# Substitutions in a minibinder against a glycine betaine/L-proline ABC transporter ATPase subunit

Our target was the ATPase subunit of the glycine betaine/L-proline ABC transporter from Enterobacteriaceae, possibly a single domain of it.

Target sequence: MQAGDVTDQQPTITVQRSTPLQEAFATMDDNDMRSVTVVDEDGKPLGFVKRREARGATGRCEEMLHTFKVTGKAEENLRVVLSKLYEHNTVWMPIVDEEGRYSGEISQDYIADYLSSGRTRRRLNP

Starting minibinder: SRAEVRRLAREARAVLKELLAAAENFSPEDRRLLKKMVNFFGSGAGSPSQYAHALTVILDLVESGELSERDRRRFLREFDRIEREVRRELRQ

Co-folded model of the target and the binder:
Amino acid sequence: MQAGDVTDQQPTITVQRSTPLQEAFATMDDNDMRSVTVVDEDGKPLGFVKRREARGATGRCEEMLHTFKVTGKAEENLRVVLSKLYEHNTVWMPIVDEEGRYSGEISQDYIADYLSSGRTRRRLNP
Amino acid sequence: SRAEVRRLAREARAVLKELLAAAENFSPEDRRLLKKMVNFFGSGAGSPSQYAHALTVILDLVESGELSERDRRRFLREFDRIEREVRRELRQ
Repeated sequence: MQAGDVTDQQPTITVQRSTPLQEAFATMDDNDMRSVTVVDEDGKPLGFVKRREARGATGRCEEMLHTFKVTGKAEENLRVVLSKLYEHNTVWMPIVDEEGRYSGEISQDYIADYLSSGRTRRRLNP
Repeated sequence: SRAEVRRLAREARAVLKELLAAAENFSPEDRRLLKKMVNFFGSGAGSPSQYAHALTVILDLVESGELSERDRRRFLREFDRIEREVRRELRQ
């Protein structure tokens, strides 16, 4: 199973580097997101903004960027994704396509929940 | 408690090192993942939820990996117990 198989099932919500922080906050609030990925004109990820920090803030998203510790590729299998997450001591990372465009994100808890659902079914029907 | 979670993480690391030694026929990717996980449990930096998630991944590797049936039963039993205890600590 590849990272892209996971991210294809997710809505992709991003903001632009020039998006006002108040608008980014509204986007995160409307979609119950703790953070939102900031992309350039080509859809490539520049970083992310946190909802808490965008609340009541002035300026553009590019002025409050957090950088990603690591990124994954859509063609990478989940074992590689997990190895990257553990190696970089992070709980989530963005996934990019072959052109470097943001395609979504993957987290440790998502993968664990996915595996638990399959393991639970297997354990009930050994 | 945080002390109990740290004890469980140390126990998990010890069993995980035994699993890695028994995983001679696992894929190179799975062996690399196991090595990263040994370091993760040894770092002391993980949260209880991160340990629970990691133990779920370990259980999947034990079920899917090439092991003797004796080793598989033993490691499933050990890691399943530790995961349950970590998750119990999460509720407290």

All the structures and effects here were predicted by computation, and none was measured in an experiment.

## D80T

We began with D80T in the binder's fourth helix, and computed binding stayed level. Neither side chain made lasting contact with the target. The starting design remained the reference, our best design so far, which only a better mutant would replace.

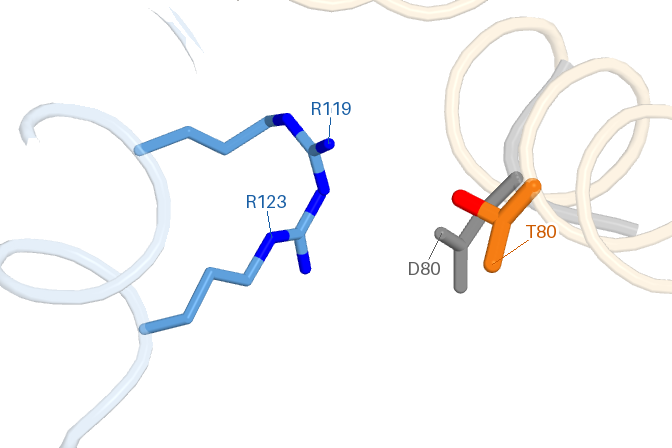
D80T with target R119 and R123, showing the old side chain in gray, the new one in orange and target residues in blue. Each close-up shows one of several predicted models, with close polar atoms joined by dashes; a bond that most other predictions lack is treated as absent in the text.

## D60M

D60M, in helix 3, was predicted to weaken binding. The aspartate had formed a salt bridge with target R79 and rested against target L115. Methionine kept only the L115 contact, so it probably gave up a charge pair with too little in return.

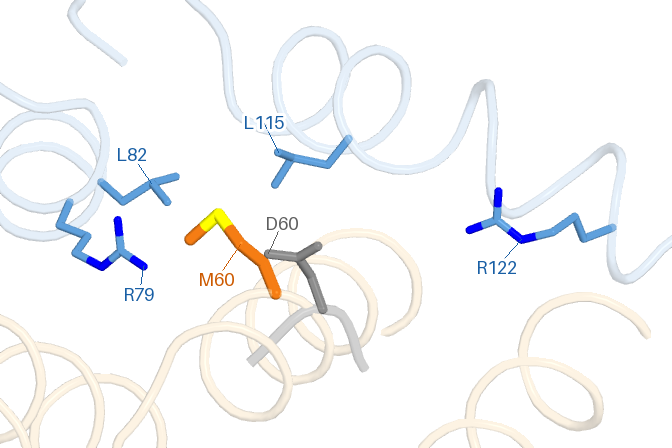
D60M with target R79, L82, L115 and R122.

## M37L

With M37L, in helix 2, computed binding went up. Both side chains lay against target Y86, and the branched, less flexible leucine may have fitted that ring better. Elsewhere, binder E63 gained contact with target R119, while binder L33 lost touch with Y86. This mutant became the reference.

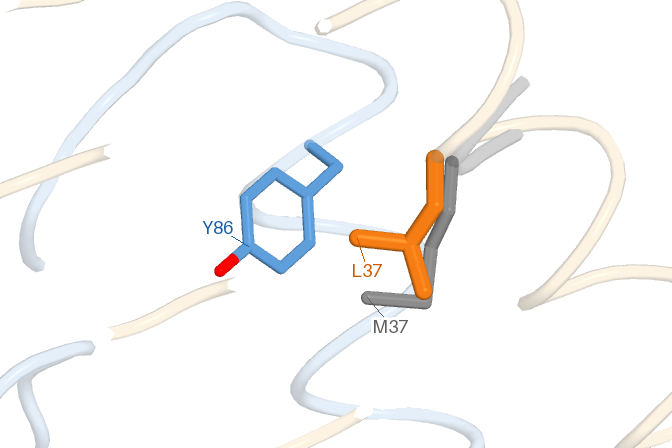
M37L with target Y86.

## S64E

The calculation disfavored S64E, in helix 3. The serine's hydrogen bond to target R79 gave way to a glutamate salt bridge with target R122, and binder D30 and L33 settled against R79. In this setting, the new contacts apparently did not make up for the change.

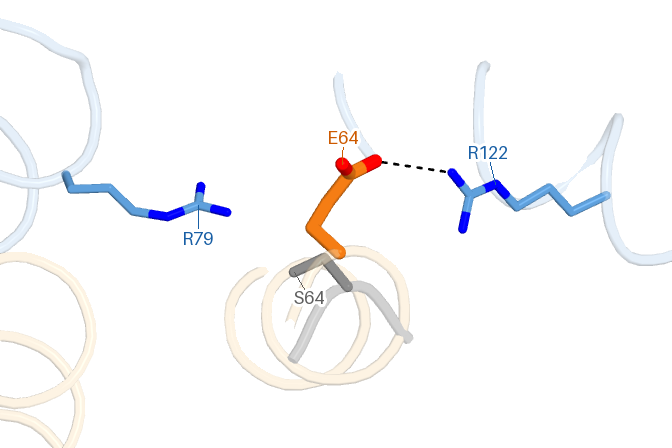
S64E with target R79 and R122.

## F40Q

F40Q, in helix 2, underperformed severely in silico. The phenylalanine had leaned on target Y86, and with glutamine there the binder could no longer be placed reliably. That suggested a need for an aromatic or similarly nonpolar surface beside the tyrosine.

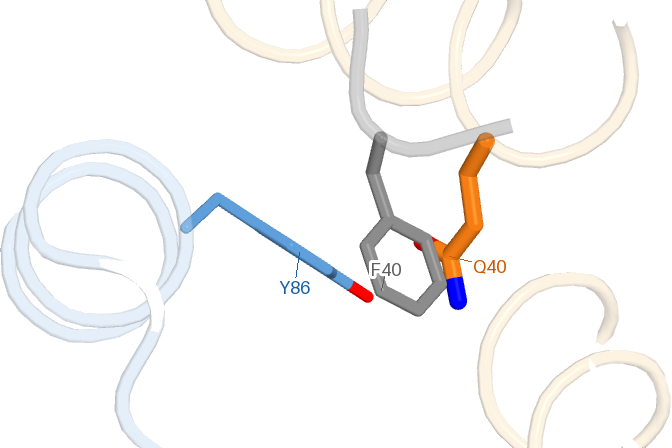
F40Q with target Y86.

## E29R and A54Q

Together, E29R in helix 2 and A54Q in helix 3 sent computed binding sharply down, leaving no trustworthy model of the complex. Binder E29 had only grazed target N77, R79, V80 and S83, while binder A54 had sat against target Y86. Arginine might have repelled R79, or glutamine might have crowded Y86; we could not separate the two.

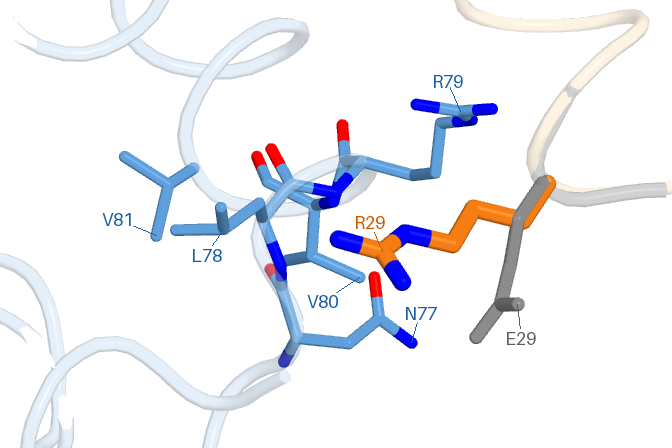
E29R with target N77, L78, R79, V80 and V81, with the mutant laid onto the earlier design's pose.

## T56V and D60W

With T56V and D60W, both in helix 3, the modelled interaction got stronger. Valine kept the threonine's contact with target A112 but dropped the one with S116. Tryptophan surrendered the aspartate's salt bridges, by then to target R79 and R122, and spread across L78, R79, L82 and L115. Binder D30 also moved against R79, while binder L61 lost its contact there and binder E63 lost a salt bridge to R122.

Now, methionine had also removed the charge at position 60, but had reached only L115. A broad ring may have covered enough nonpolar surface to repay that loss, although the valine could also have contributed. Both substitutions entered the reference.

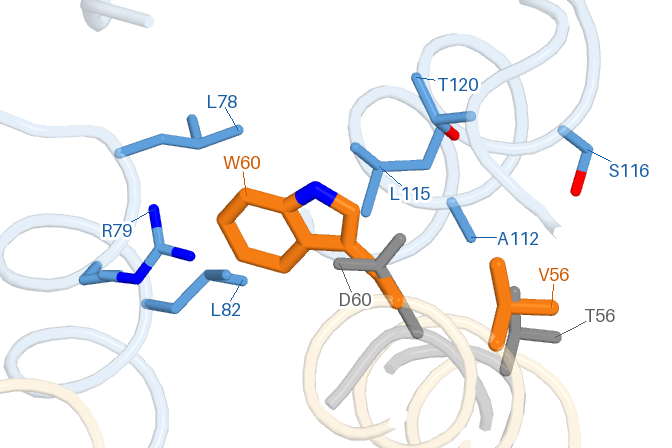
D60W and T56V with target L78, R79, L82, A112, L115 and S116.

## E63K and R72K

E63K in helix 3, paired with R72K in helix 4, left computed binding essentially unchanged. The glutamate had touched target R121, whereas its replacement found no regular partner, and position 72 had none before or after. The R121 contact seemed dispensable.

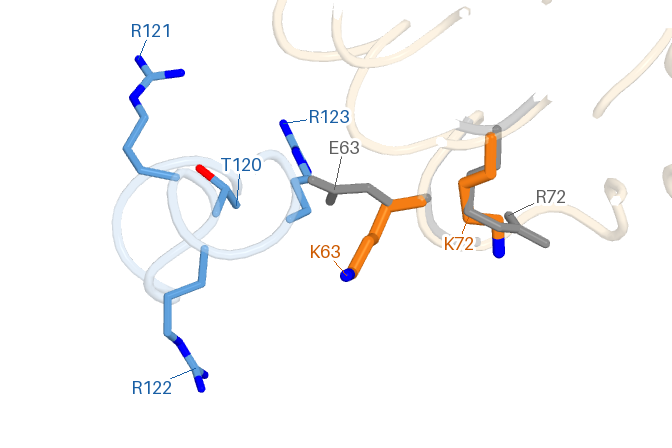
E63K and R72K with target T120, R121, R122 and R123.

## L61F

L61F, in helix 3, was strongly disfavored by the calculation. Leucine had just brushed target R79, and phenylalanine made fuller contact with it, so the contacts did not explain the drop. Perhaps the larger ring disturbed the packing around it.

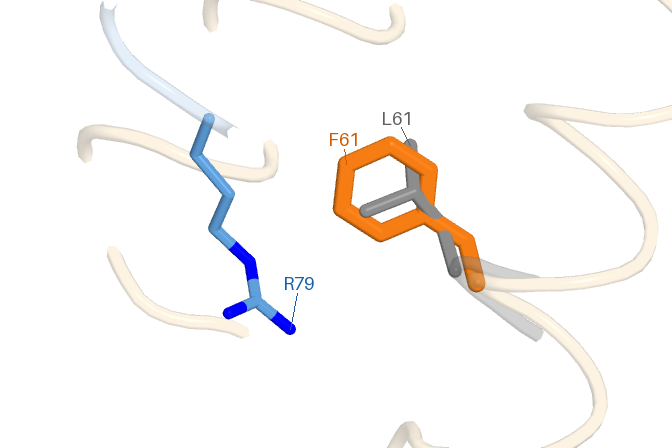
L61F with target R79.

## R72K

On its own, R72K made no appreciable difference in silico. This conservative swap in helix 4 involved no persistent contact with the target. Binder Q50 slipped away from target V91, at no evident cost.

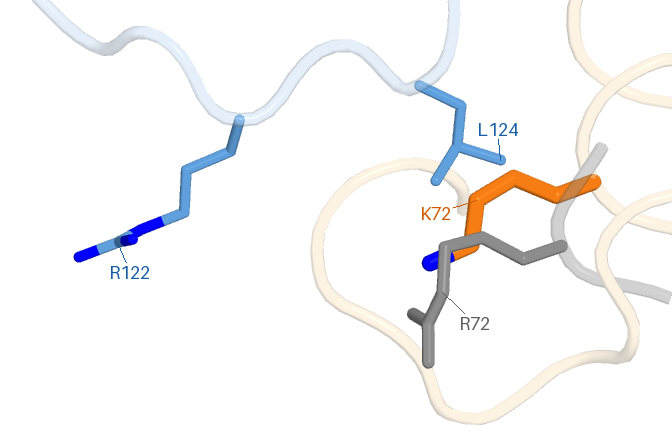
R72K with target R122 and L124.

## L33W

L33W, in helix 2, was predicted to weaken binding greatly. Leucine had nestled against target R79 and L82, and with tryptophan the binder's position became uncertain. Most likely this site had no room for so large a ring.

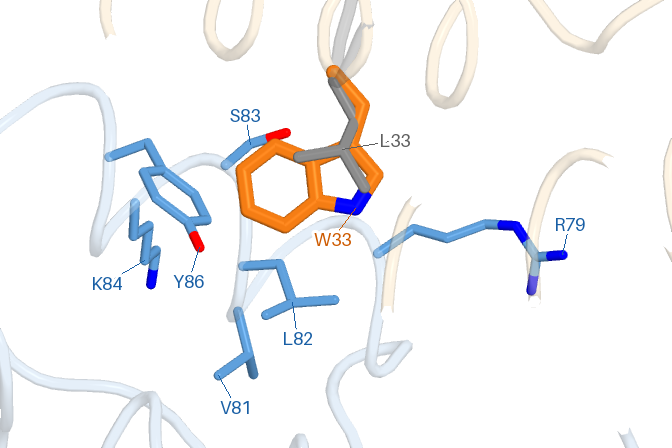
L33W with target R79, V81, L82, S83, K84 and Y86, with the mutant laid onto the earlier design's pose.

## D30S

D30S, in helix 2, outperformed the reference in silico. Aspartate had pressed against target R79 and formed a salt bridge with it; serine offered a hydrogen bond instead. Binder L61 regained contact with R79 and binder K36 reached target S83, while binder Q50 lost target V91 and binder W60 lost target L82.

Why would giving up a salt bridge help? Possibly a small, neutral partner cost less to strip of water, or let R79 settle better among its neighbors. We carried D30S into the reference.

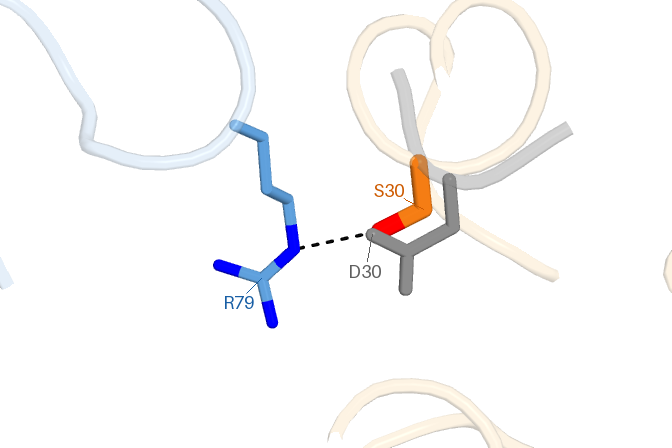
D30S with target R79.

## S64E

On this newer reference, S64E left the modelled interaction about as strong as before. The hydrogen bond to target R79 disappeared again, and glutamate only skimmed that arginine. The earlier penalty therefore seemed to depend on the surrounding residues, and the hydrogen bond was apparently not essential. Serine stayed.

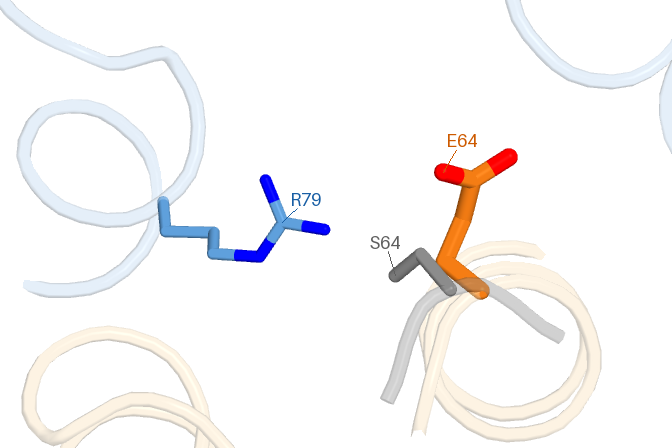
S64E with target R79.

## F40Y and E83S

The calculation had no real preference for or against F40Y in helix 2 combined with E83S in helix 4. Tyrosine lay against target Y86 as phenylalanine had, preserving the aromatic pairing. Binder position 83 had no stable contact in either form.

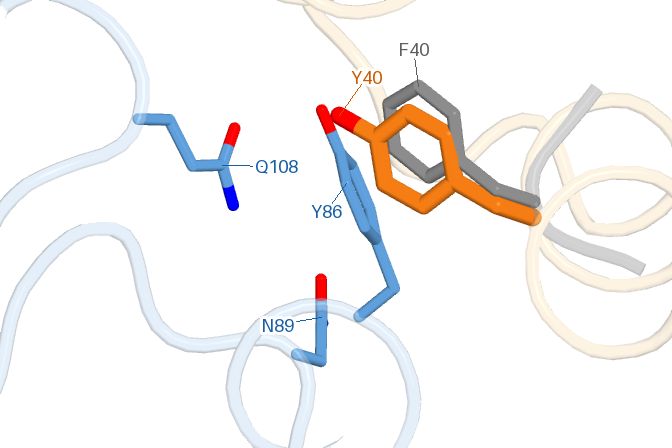
F40Y with target Y86, N89 and Q108.

## E63D

Computed binding held steady with E63D, in helix 3. The shorter acid lost the contact with target R119 and only grazed T120, while binder D80 picked up a salt bridge to target R121. As with lysine, position 63 appeared tolerant.

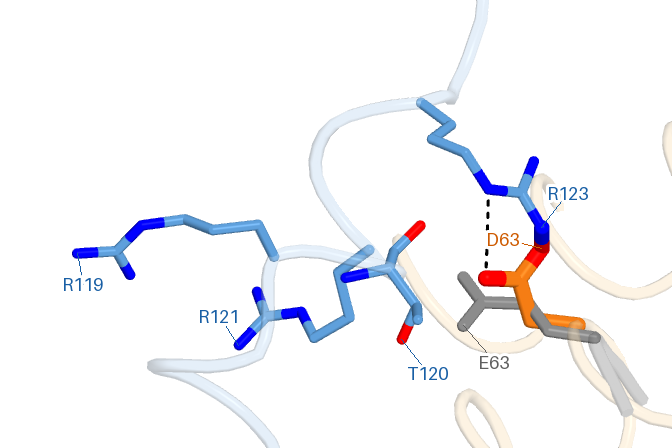
E63D with target R119, T120, R121 and R123.

## K36N and E83R

K36N in helix 2, together with E83R in helix 4, was predicted to leave binding much the same. Lysine had touched target S83 and E87 and formed a salt bridge with the latter. Asparagine hydrogen-bonded to both and still rested on E87, which may have been a fair exchange. Binder position 83 again found no partner, and binder E29 gained contact with target V80.

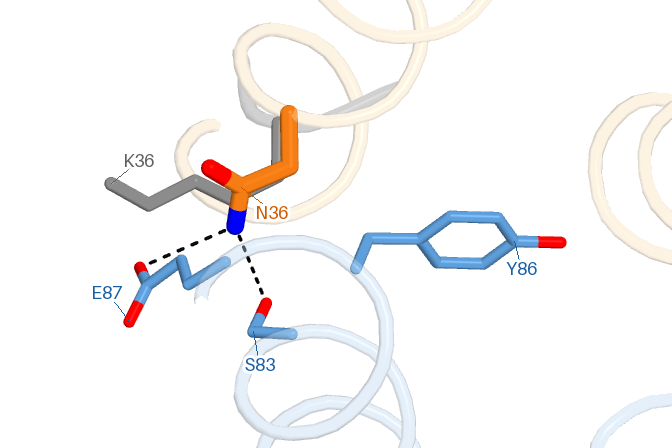
K36N with target S83, Y86 and E87.

## F40Y

Taken alone, F40Y performed on a par with the reference in silico. The ring still met target Y86, though binder H53 lost contact with target Q108. Set beside the glutamine mutant, this suggested that the ring mattered and the added hydroxyl did little.

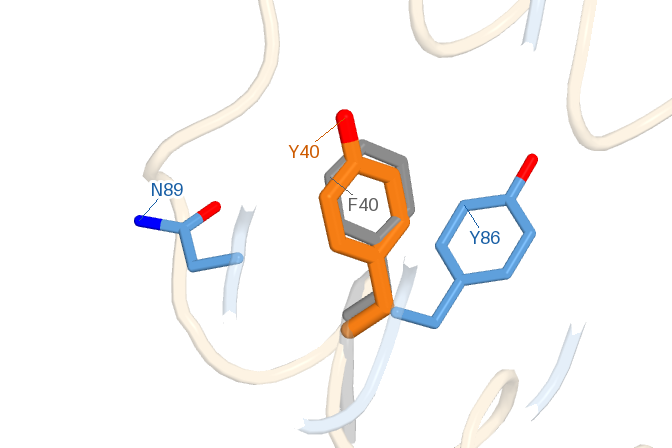
F40Y with target Y86 and N89.

## H53D

With H53D, in helix 3, the modelled interaction hardly changed. Histidine had touched target Q108, D109 and A112, and aspartate kept D109 and A112. Even an acid beside D109 was tolerated, so the histidine ring was probably not critical.

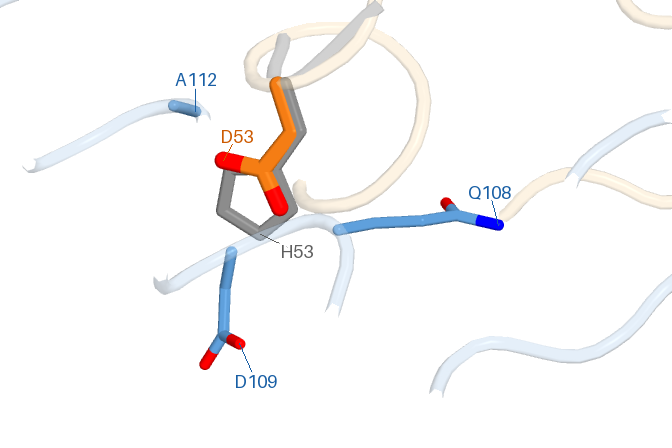
H53D with target Q108, D109 and A112.

## R32Y

R32Y, in helix 2, moved computed binding neither clearly up nor clearly down. Arginine had made glancing contact with target S83; tyrosine rested on it and hydrogen-bonded to target E87. But binder K36 lost its salt bridge to E87, so the gain and loss may have cancelled.

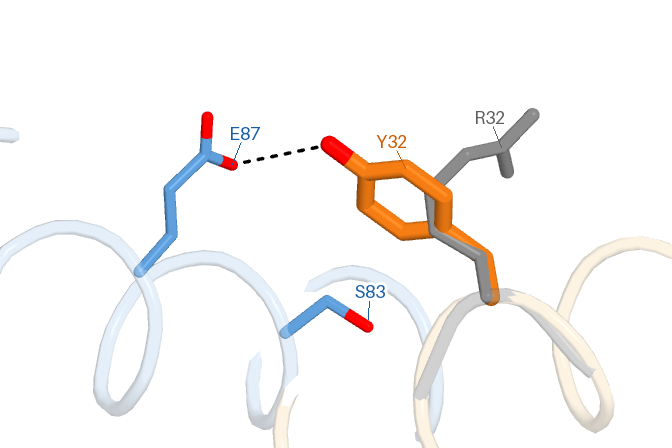
R32Y with target S83 and E87.

## The final design

The best design overall was the reference that emerged from the D30S mutant, carrying D30S, M37L, T56V and D60W. Its computed binding was far stronger than that of the starting design, and its interface was predicted with confidence.

Final sequence: SRAEVRRLAREARAVLKELLAAAENFSPESRRLLKKLVNFFGSGAGSPSQYAHALVVILWLVESGELSERDRRRFLREFDRIEREVRRELRQ

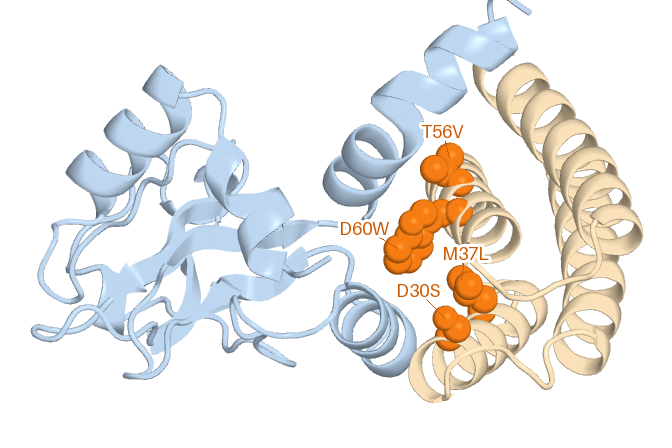
The whole final complex, with the target in pale blue, the binder in pale orange and the side chains that differ from the start as orange spheres.

## What this target wants from a binder

So, what did the predictions favor? Binder helices 2 and 3 carried the interface, largely around two target residues. At target Y86, the calculation preferred leucine at binder position 37 and an aromatic residue at 40, with the small A54 alongside. At target R79, it favored serine over aspartate at binder position 30, with S64 supplying another hydrogen bond and leucines at 33 and 61 providing nonpolar contact.

On the nonpolar surface nearby, the favored pairing was binder W60, over target L78, R79 and L115, with binder V56 against target A112. Binder V57 covered target L82, though it was never varied. Binder positions 32, 36, 53 and 63 tolerated other side chains, and changes in helix 4 made little difference.

The predictions argued against large rings at binder positions 33 and 61, glutamine at 40, methionine at 60, and the combination of E29R and A54Q. Glutamate at 64 was neutral at best. Overall, they favored side chains sized to their sites, and a salt bridge could be given up when the replacement suited the surface.